# Designing a nanobody against a GntR family regulator

The target is a GntR family transcriptional regulator from Propionibacteriales.

Target sequence, possibly a single domain: MSTPAPSDLPALRLDPASALPVAEQIQVQVVDLVTSGVLPPGRRLPPVRTLAATLGVAPGTVAKAYRGLEQEGFVETAGRNGTVVADQRVEATARTRQQLRAVLQPLLDEGMSSAEVLRLVRSVLGG

Starting nanobody, numbered sequentially along its chain: EVQLVESGGGLVQAGGSLRLSCVASGIDIVNHPLAWYRQPPGNERDWVATIYEDKKYYADSVKGRFTVSRDNAKNTLYLQMNSLEPEDTATYYCWDSSPYIWGQGTLVTVSS

The two are predicted to dock like this:
């Protein structure tokens, strides 16, 4: 028995206690799924109304999230196919992640904890 | 170096079955979302299926006919294709996002 692919996203979980607006929570979680490869290039996102119903939020909130994803290049409009994961952004992000891993993994291998690595990265971004 | 190598393609009659394999080296497939794609002759690559943490996702066109699975001990991803149709004729590729890499592909031809 087939399940509709657009409504079958890996678990999106909205936190009503979060300070992040719901549209931003959706956007961040979809970015995480795209960059990890769980939502691969060319896969369709659910129609706005379908996802809104699944999440229990207004369709305008989901539409805002989809516009943000498109503005950042993570998804694109594919005519009849609706909104799909954009290949070009996935490839560029994967390349950047690989470069970061090449720098960070030796630090972890030499015994630096994940917490120490994160503090180092934060200091580089702050300084 | 990470490599993905597909095999198991061939010529099959409509209604038949094939099992494709994708052997990975240089990564442990347990921690990687992996996907199958296909490229019909003269067309773009289309997503077929993804497996991650024992969850499986399928394109509508193959749902119910294709099954993705993996064998962690052999570091191998599989695509079981049943009830094949001429429209399933394509070169099939496996894909990993990080590193962003494609296999070389294996050709499946479904004759009517």
């Amino acid at each position: 028995m087939s399940t509709p692919a657009p409504s079958d996203l890996p678990a999106l979980r909205l936190d009503p206690a979060s300070a992040l607006p719901v549209a931003e929570q959706i956007q961040v979680q979809v970015v995480d799924l795209v960059t990890s490869g769980v939502l691969p290039p060319g896969r369709r996102l659910p129609p706005v109304r379908t996802l809104a119903a699944t999440l229990g939020v207004a369709p305008g909130t989901v539409a805002k999230a989809y516009r943000g994803l498109e503005q950042e290049g993570f998804v694109e409009t594919a005519g009849r196919n609706g909104t799909v994961v954009a290949d070009q952004r996935v490839e560029a992000t994967a390349r950047t992640r690989q470069q970061l891993r090449a720098v960070l993994q030796p630090l972890l291998d030499e015994g630096m904890s994940s917490a120490e690595v994160l503090r180092l990265v934060r200091s580089v971004l702050g300084g | 170096e990470v490599q993905l190598v597909e095999s198991g393609g061939g010529l099959v009659q409509a209604g038949g079955s094939l099992r494709l394999s994708c052997v990975a080296s240089g990564i442990d497939i347990v921690n990687h979302p992996l996907a199958w794609y296909r490229q019909p002759p003269g067309n773009e690559r289309d997503w077929v299926a993804t497996i991650y943490e024992d969850k499986k996702y399928y394109a509508d066109s193959v749902k119910g006919r294709f099954t993705v699975s993996r064998d962690n001990a052999k570091n191998t991803l599989y695509l079981q294709m049943n009830s094949l149709e001429p429209e399933d004729t394509a070169t099939y590729y496996c894909w990993d996002s990080s590193p962003y890499i494609w296999g070389q592909g294996t050709l499946v031809t479904v004759s009517s």

Nothing here is measured: all structures and binding effects are computational predictions.

## Mutant 1

Problem: The binder's CDR3 Ser98 has no steady contact with the target. Would changing serine 98 to glutamate give a firmer predicted hold?

Solution: No, a far weaker one. The mutant has no reliable pose, so contacts cannot explain why. The starting nanobody remains the working design.

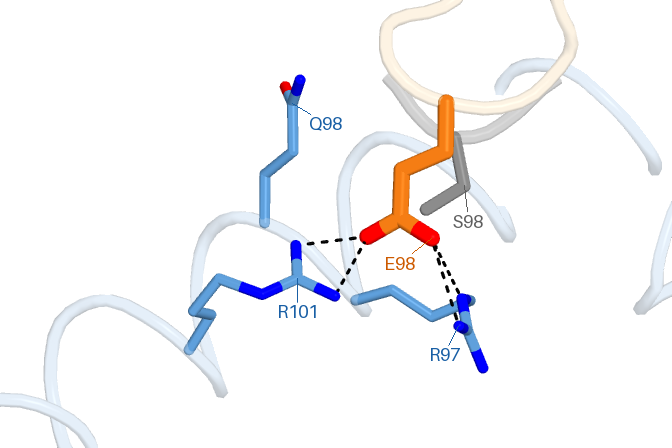
Serine 98 to glutamate near target Arg97, Gln98 and Arg101, with the old side chain gray, the new one orange and the target blue. In every panel, a dashed line is a polar contact in that particular model; the text follows the consensus of the predictions, so the two can differ.

## Mutant 2

Problem: This mutant changes tyrosine 52 to threonine in CDR2, and serine 97 to tyrosine and tyrosine 100 to phenylalanine in CDR3. Tyr52 rests on target Val38, and Ser97 hydrogen-bonds to target Ser36's backbone. Tyr100 hydrogen-bonds to target Asp87 and lies against Val90, Glu91 and Ala94. Is a colleague right to expect poorer binding?

Solution: Yes, predicted binding is much poorer, with no dependable pose. Phenylalanine lacks tyrosine's hydrogen-bonding hydroxyl, but any of the changes could be responsible.

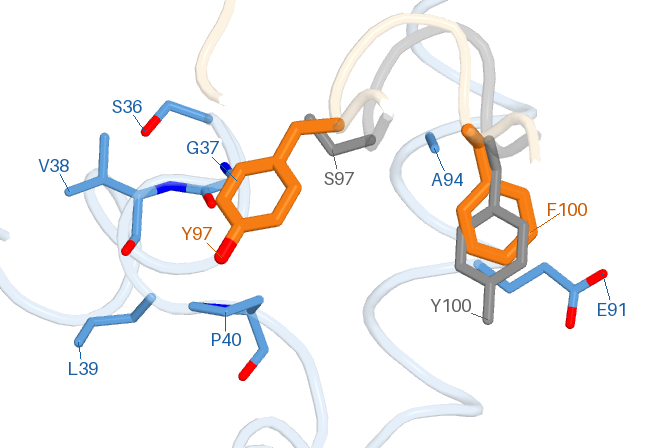
Serine 97 to tyrosine and tyrosine 100 to phenylalanine, overlaid on the earlier pose near target Ser36, Gly37 and Glu91.

## Mutant 3

Problem: CDR1's Pro33 sits against target Gly37 and Val38. Is proline 33 to methionine likely to strengthen binding?

Solution: No, it probably weakens it greatly, and the model finds no convincing placement. A compact, rigid ring may suit this target loop better than a long, flexible chain.

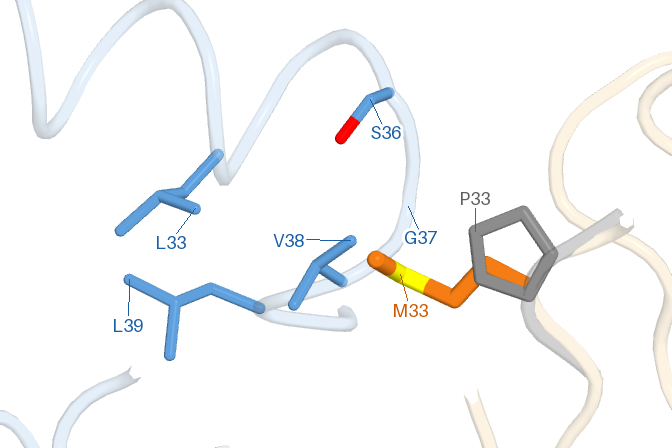
Proline 33 to methionine, overlaid on the earlier pose near target Gly37 and Val38.

## Mutant 4

Problem: CDR3's Trp95 covers target Gly37, Pro40 and Pro41. Is tryptophan 95 to methionine positive, negative or null for predicted affinity?

Solution: Strongly negative, most likely, and the pose becomes uncertain. Aromatic faces stack well on proline rings, so greasiness alone may not suffice here.

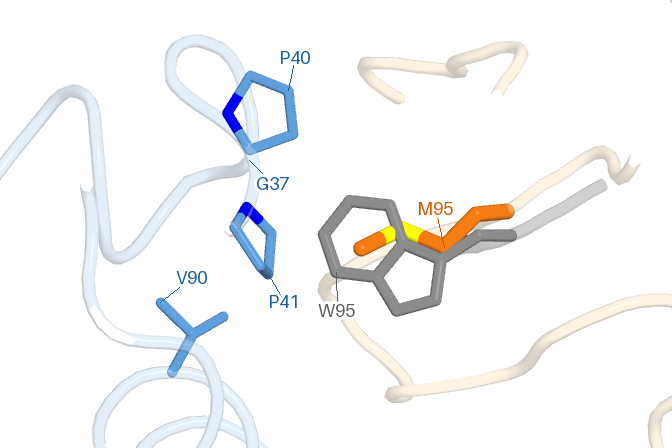
Tryptophan 95 to methionine near target Gly37, Pro40, Pro41 and Val90.

## Mutant 5

Problem: CDR2's Tyr57 leans on target Asp8, Pro10 and Arg43. Does tyrosine 57 to aspartate reduce predicted affinity?

Solution: No, it raises it, and this becomes the working design. Asp57 forms a salt bridge with target Arg43. Binder Tyr52 now reaches target Pro10, Ser97 adds a hydrogen bond to target Gly37's backbone, and Tyr100 packs against target Asp87. Pairing the arginine's charge plausibly helps the rest settle.

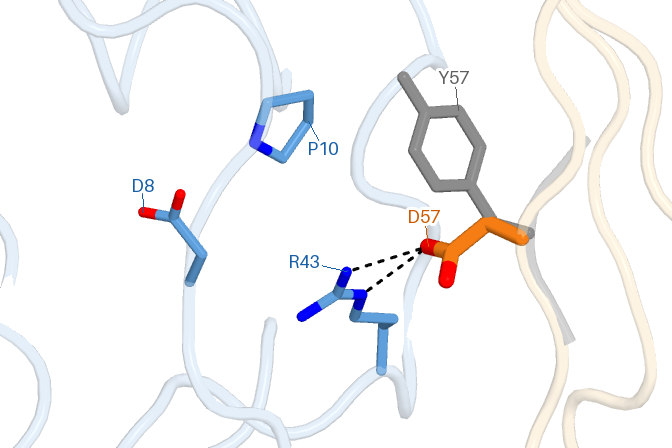
Tyrosine 57 to aspartate near target Asp8, Pro10 and Arg43.

## Mutant 6

Problem: The changes are proline 33 to glutamate, serine 97 to phenylalanine and tyrosine 100 to leucine. The old residues meet the target's Gly37 and Val38, its Ser36 and Gly37 backbone, and its helix around Asp87, respectively. Does modelled affinity fall?

Solution: Yes, it seems to fall steeply, with no trustworthy pose. The side-chain hydrogen bonds at binder positions 97 and 100 become impossible, though no single change can be blamed.

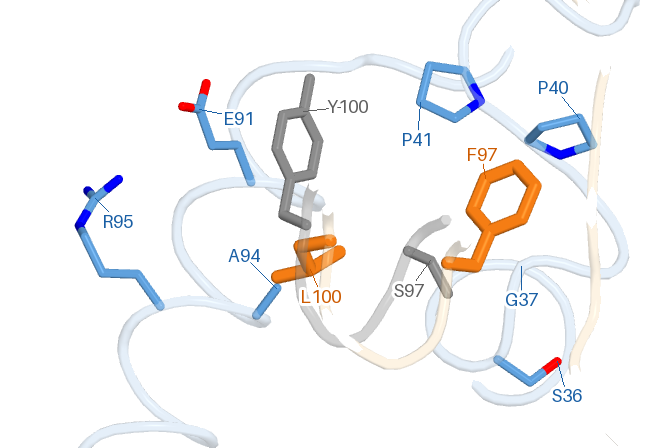
Serine 97 to phenylalanine and tyrosine 100 to leucine, overlaid on the earlier pose near target Ser36, Gly37 and Glu91.

## Mutant 7

Problem: CDR3's Pro99 only grazes target Gln98. Would proline 99 to glutamate give a firmer predicted hold?

Solution: No, a much looser one, so it is set aside. Glu99 forms a salt bridge with target Arg101, but binder Trp95 leaves target Gly37, Ser97 loses its bond to target Ser36, and Tyr100 stops packing against target Asp87. Removing proline may cost this version of the loop its shape.

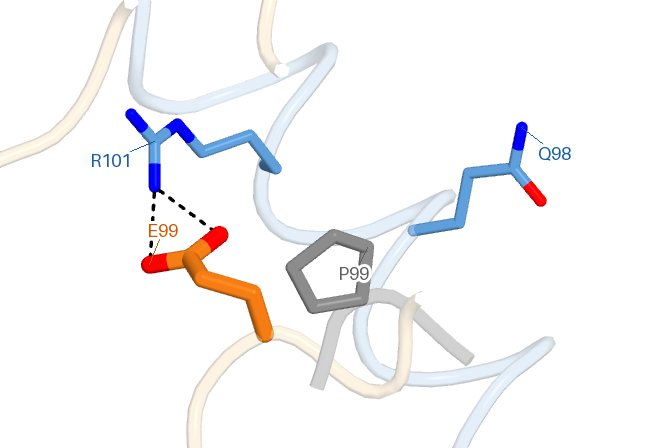
Proline 99 to glutamate near target Gln98 and Arg101.

## Mutant 8

Problem: This mutant combines tyrosine 52 to leucine, serine 98 to arginine and proline 99 to glutamine. Tyr52 touches target Pro10 and Val38, while Ser98 and Pro99 brush target Arg101 and Gln98, respectively. A colleague expects poorer binding; do you agree?

Solution: The prediction backs your colleague by a wide margin, and no clear pose emerges. The new arginine might repel the target's arginines, but its effect is not isolated.

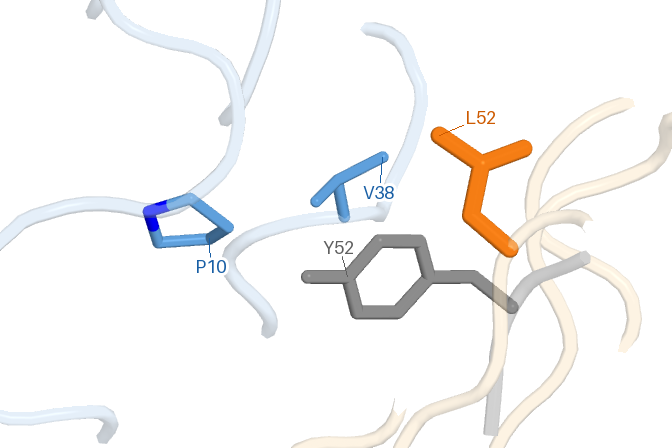
Tyrosine 52 to leucine near target Pro10 and Val38.

## Mutant 9

Problem: Binder Asp57 pairs with target Arg43. Is aspartate 57 to glutamate likely to strengthen binding?

Solution: No, it probably weakens it, so aspartate stays. Glu57 keeps the salt bridge, and the contacts do not explain the drop. The longer side chain may pay more for being held still.

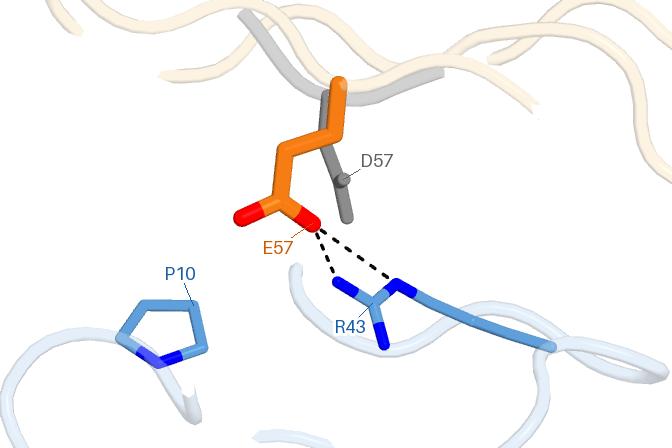
Aspartate 57 to glutamate near target Pro10 and Arg43.

## Mutant 10

Problem: Binder Asp57 pairs with target Arg43, Ser97 bonds to the target backbone, and Ser98 skims target Arg101. Taken together, are aspartate 57 to valine, serine 97 to aspartate and serine 98 to asparagine positive, negative or null for predicted affinity?

Solution: Very negative, most likely, with the placement unresolved. Valine cannot form the salt bridge, although the other changes may also contribute.

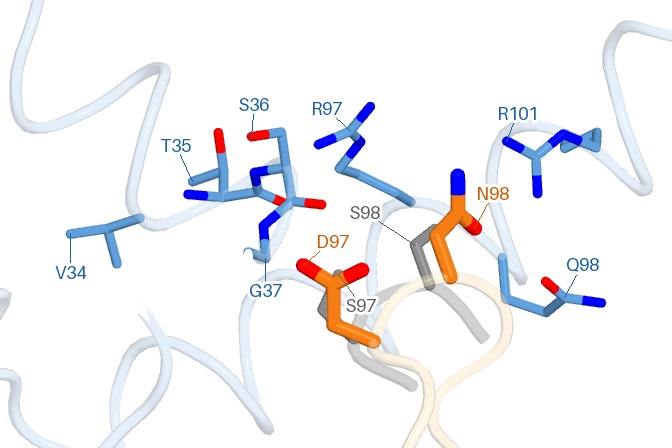
Serine 97 to aspartate and serine 98 to asparagine, overlaid on the earlier pose near target Ser36, Gly37 and Arg101.

## Mutant 11

Problem: Binder Tyr52 meets target Pro10 and Val38, Asp57 meets target Arg43, and Trp95 spans target Gly37, Pro40, Pro41 and Val90. Do tyrosine 52 to tryptophan, aspartate 57 to proline and tryptophan 95 to asparagine together reduce predicted affinity?

Solution: Yes, severely, and the model cannot settle on a pose. Losing either the charge at 57 or the ring at 95 could matter, as could extra bulk at 52.

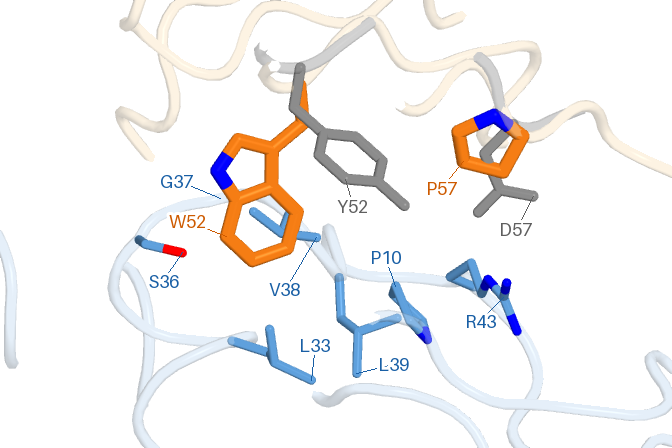
Tyrosine 52 to tryptophan and aspartate 57 to proline, overlaid on the earlier pose near target Pro10, Val38 and Arg43.

## Mutant 12

Problem: CDR1's Asn31 makes no lasting target contact. Does asparagine 31 to aspartate lower modelled affinity?

Solution: No, it seems steady, and the change is not kept. Binder Ser97 loses its bond to target Gly37, at little apparent cost. Asp31 also stays clear of the target, so its charge presumably finds no partner.

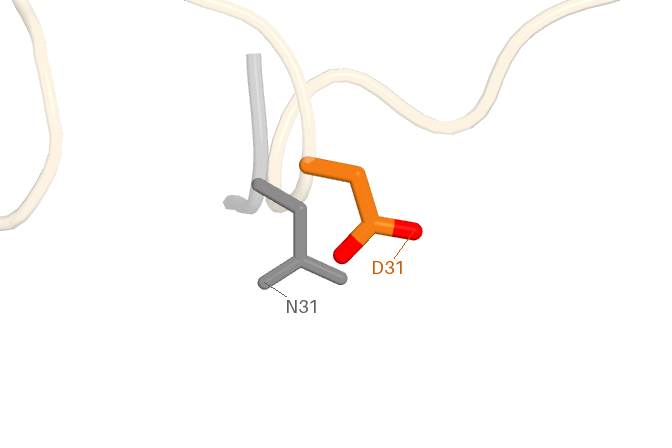
Asparagine 31 to aspartate, with no target residue near enough to draw.

## Mutant 13

Problem: Binder Pro33 and Tyr52 share target Val38, while Asp57 pairs with target Arg43. Would proline 33 to alanine, tyrosine 52 to phenylalanine and aspartate 57 to phenylalanine together tighten the predicted hold?

Solution: No, they loosen it greatly. Ala33 keeps only target Gly37, Phe52 keeps only Val38, and Phe57 trades the salt bridge for Pro10 and Val38. Binder Tyr100 gains target Pro41, but framework Tyr37 stops packing on it. Binder Trp95 loses target Val90, and Ser97 its bond to Gly37. The new packing apparently cannot cover these combined losses.

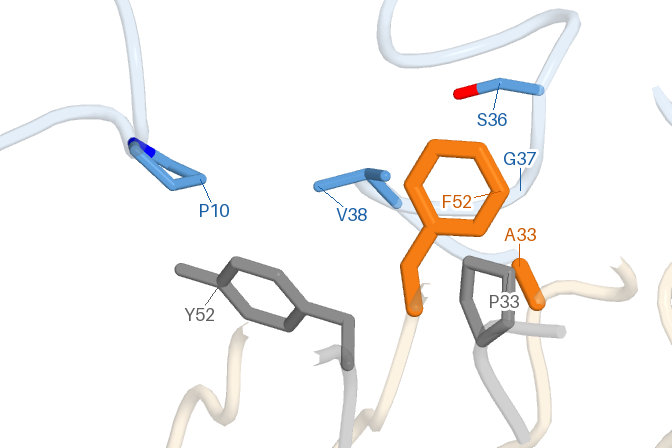
Proline 33 to alanine and tyrosine 52 to phenylalanine near target Pro10, Gly37 and Val38.

## Mutant 14

Problem: CDR2's Thr50 lightly touches target Gly37, Val38 and Pro40. Your colleague predicts that threonine 50 to methionine binds more poorly. What is your opinion?

Solution: The model agrees: far more poorly. Met50 packs against target Pro40, but binder Tyr52 loses target Pro10, Trp95 loses Val90, and Ser97 loses its bond to Gly37. The longer chain may wedge the surfaces apart.

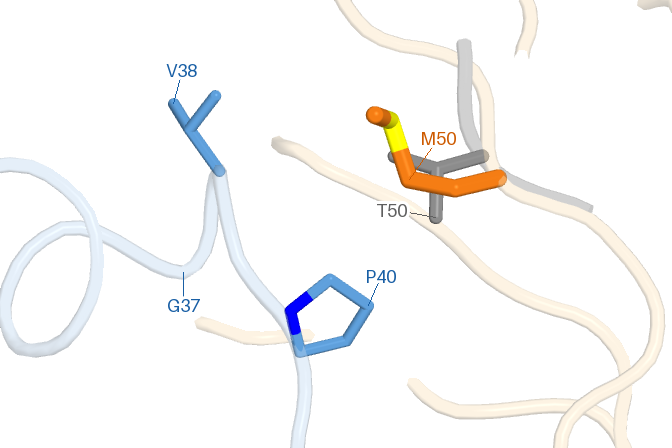
Threonine 50 to methionine near target Gly37, Val38 and Pro40.

## Mutant 15

Problem: CDR2's Lys56 has no steady target contact, while Ser98 and Pro99 just reach target Arg101 and Gln98, respectively. Are lysine 56 to threonine, serine 98 to leucine and proline 99 to glutamate together likely to strengthen binding?

Solution: Yes, likely, and all three enter the working design. Thr56 makes no steady contact. Leu98 packs against target Ser36 and Arg97, and its backbone hydrogen-bonds to that arginine. Glu99 pairs with target Arg101. Meanwhile, binder Trp95 leaves target Gly37, and Ser97 loses both bonds to the target backbone.

Glu99 alone fares badly in mutant 7, so context matters. Leucine may anchor the loop against the nonpolar stem of target Arg97, but its role cannot be separated from that of Thr56.

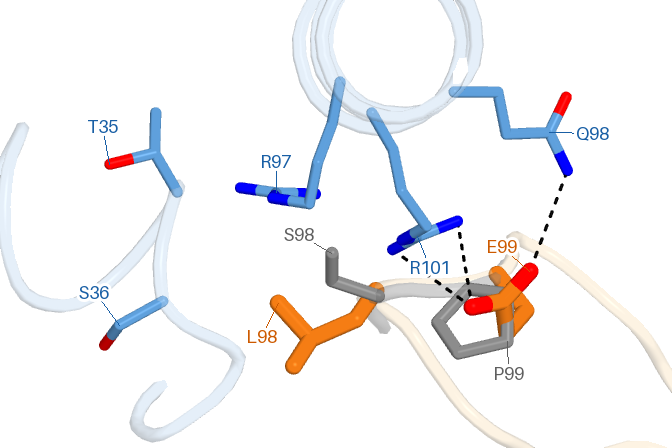
Serine 98 to leucine and proline 99 to glutamate near target Ser36, Arg97 and Arg101.

## Mutant 16

Problem: Binder Thr50 still makes only glancing contact with target Gly37, Val38 and Pro40. How would you rate threonine 50 to valine for predicted affinity: positive, negative or null?

Solution: Null, most likely, so threonine stays. Val50 packs against target Pro40, and binder Ser97 regains its bond to target Ser36. Valine matches threonine's size, which may be why it is tolerated where methionine is not.

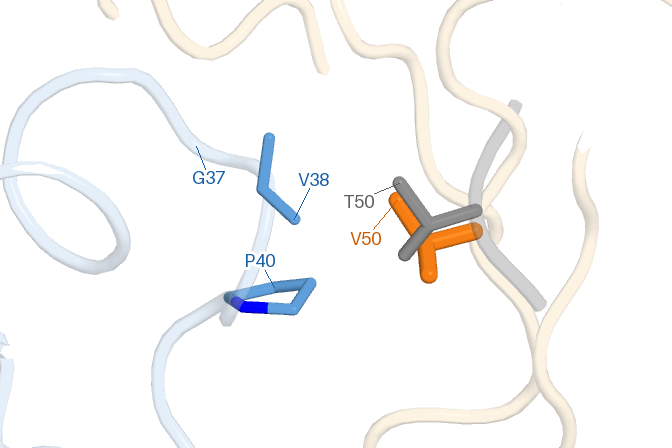
Threonine 50 to valine near target Gly37, Val38 and Pro40.

## Mutant 17

Problem: Binder Trp95 now rests on target Pro40, Pro41 and Val90. Does tryptophan 95 to phenylalanine reduce predicted affinity?

Solution: No, it raises it, and Phe95 joins the working design. It packs only against target Pro41, while binder Ser97 recovers its bond to target Gly37's backbone. Unlike methionine, phenylalanine keeps an aromatic face, and its smaller size may let the loop sit closer.

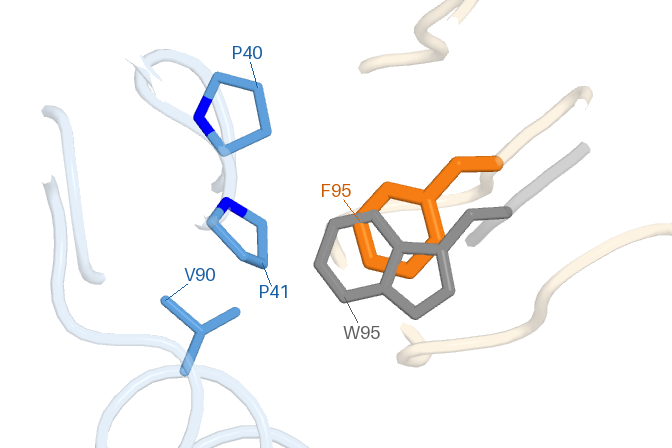
Tryptophan 95 to phenylalanine near target Pro40, Pro41 and Val90.

## Mutant 18

Problem: Binder Ser97 nestles against target Gly37 and hydrogen-bonds to its backbone. Does serine 97 to aspartate lower modelled affinity?

Solution: Yes, it seems to drop sharply, leaving no credible pose. Serine can donate a hydrogen bond to a backbone carbonyl, whereas charged aspartate cannot and may be repelled.

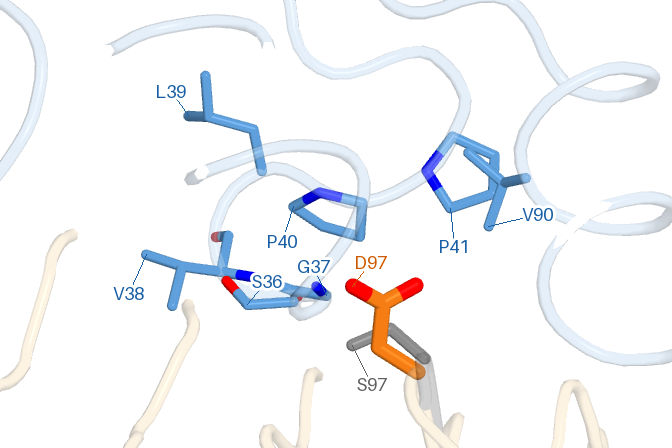
Serine 97 to aspartate, overlaid on the earlier pose near target Ser36, Gly37 and Val38.

## Mutant 19

Problem: Binder Pro33 touches target Gly37 and Val38, Tyr52 touches Pro10 and Val38, and Tyr100 engages Asp87, Val90 and Glu91. Would proline 33 to glutamate, tyrosine 52 to serine and tyrosine 100 to leucine together give a firmer predicted hold?

Solution: No, a far weaker one, without a well-defined pose. Removing three rings probably sacrifices packing, though the individual costs are unknown.

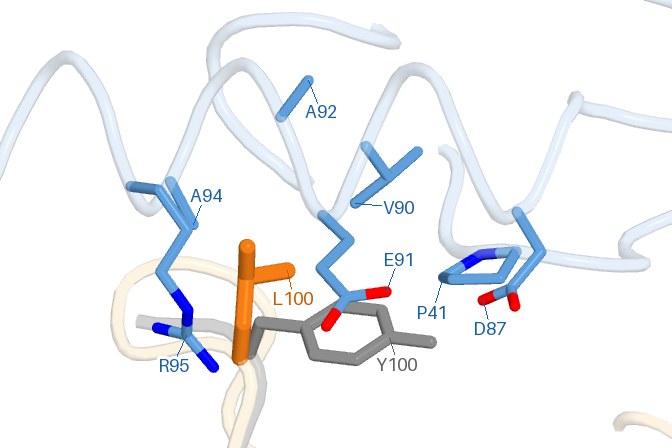
Tyrosine 100 to leucine, overlaid on the earlier pose near target Asp87, Val90 and Glu91.

## What this target wants from a binder

The best design is mutant 17, which carries Thr56, Asp57, Phe95, Leu98 and Glu99. It is predicted to bind far better than the start, and its interface is modelled with confidence.

Final sequence: EVQLVESGGGLVQAGGSLRLSCVASGIDIVNHPLAWYRQPPGNERDWVATIYEDKTDYADSVKGRFTVSRDNAKNTLYLQMNSLEPEDTATYYCFDSLEYIWGQGTLVTVSS

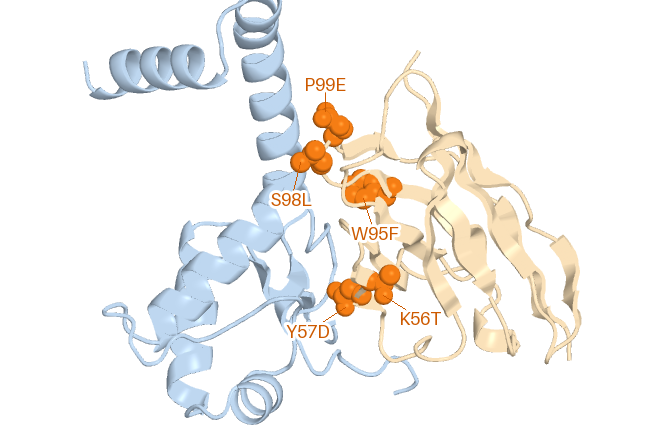
The final complex, with the target pale blue, the binder pale orange and the changed side chains as orange spheres.

The predictions favor rings against the target's proline-rich loops. Binder Pro33 and Tyr52 cover target Val38, framework Trp47 meets target Pro40 and Arg43, and framework Tyr37 packs on target Pro41 and bonds to its backbone. Binder position 95 also meets Pro41 and does best with phenylalanine.

They favor a short acid, Asp57, opposite target Arg43, and a small hydrogen-bond donor, Ser97, at target Gly37. Along the target's helix, binder Leu98 packs against Arg97, Glu99 engages Gln98 and Arg101, and Tyr100 bonds to Asp87. Leu98 and Glu99 are supported only as a set with Thr56, and Tyr52 and Tyr100 are never changed alone.

The predictions disfavor methionine at binder positions 33, 50 and 95, aspartate at 97, glutamate at 98, and lengthening the acid at 57. They also disfavor Glu99 on its own: a new salt bridge does not guarantee a better design.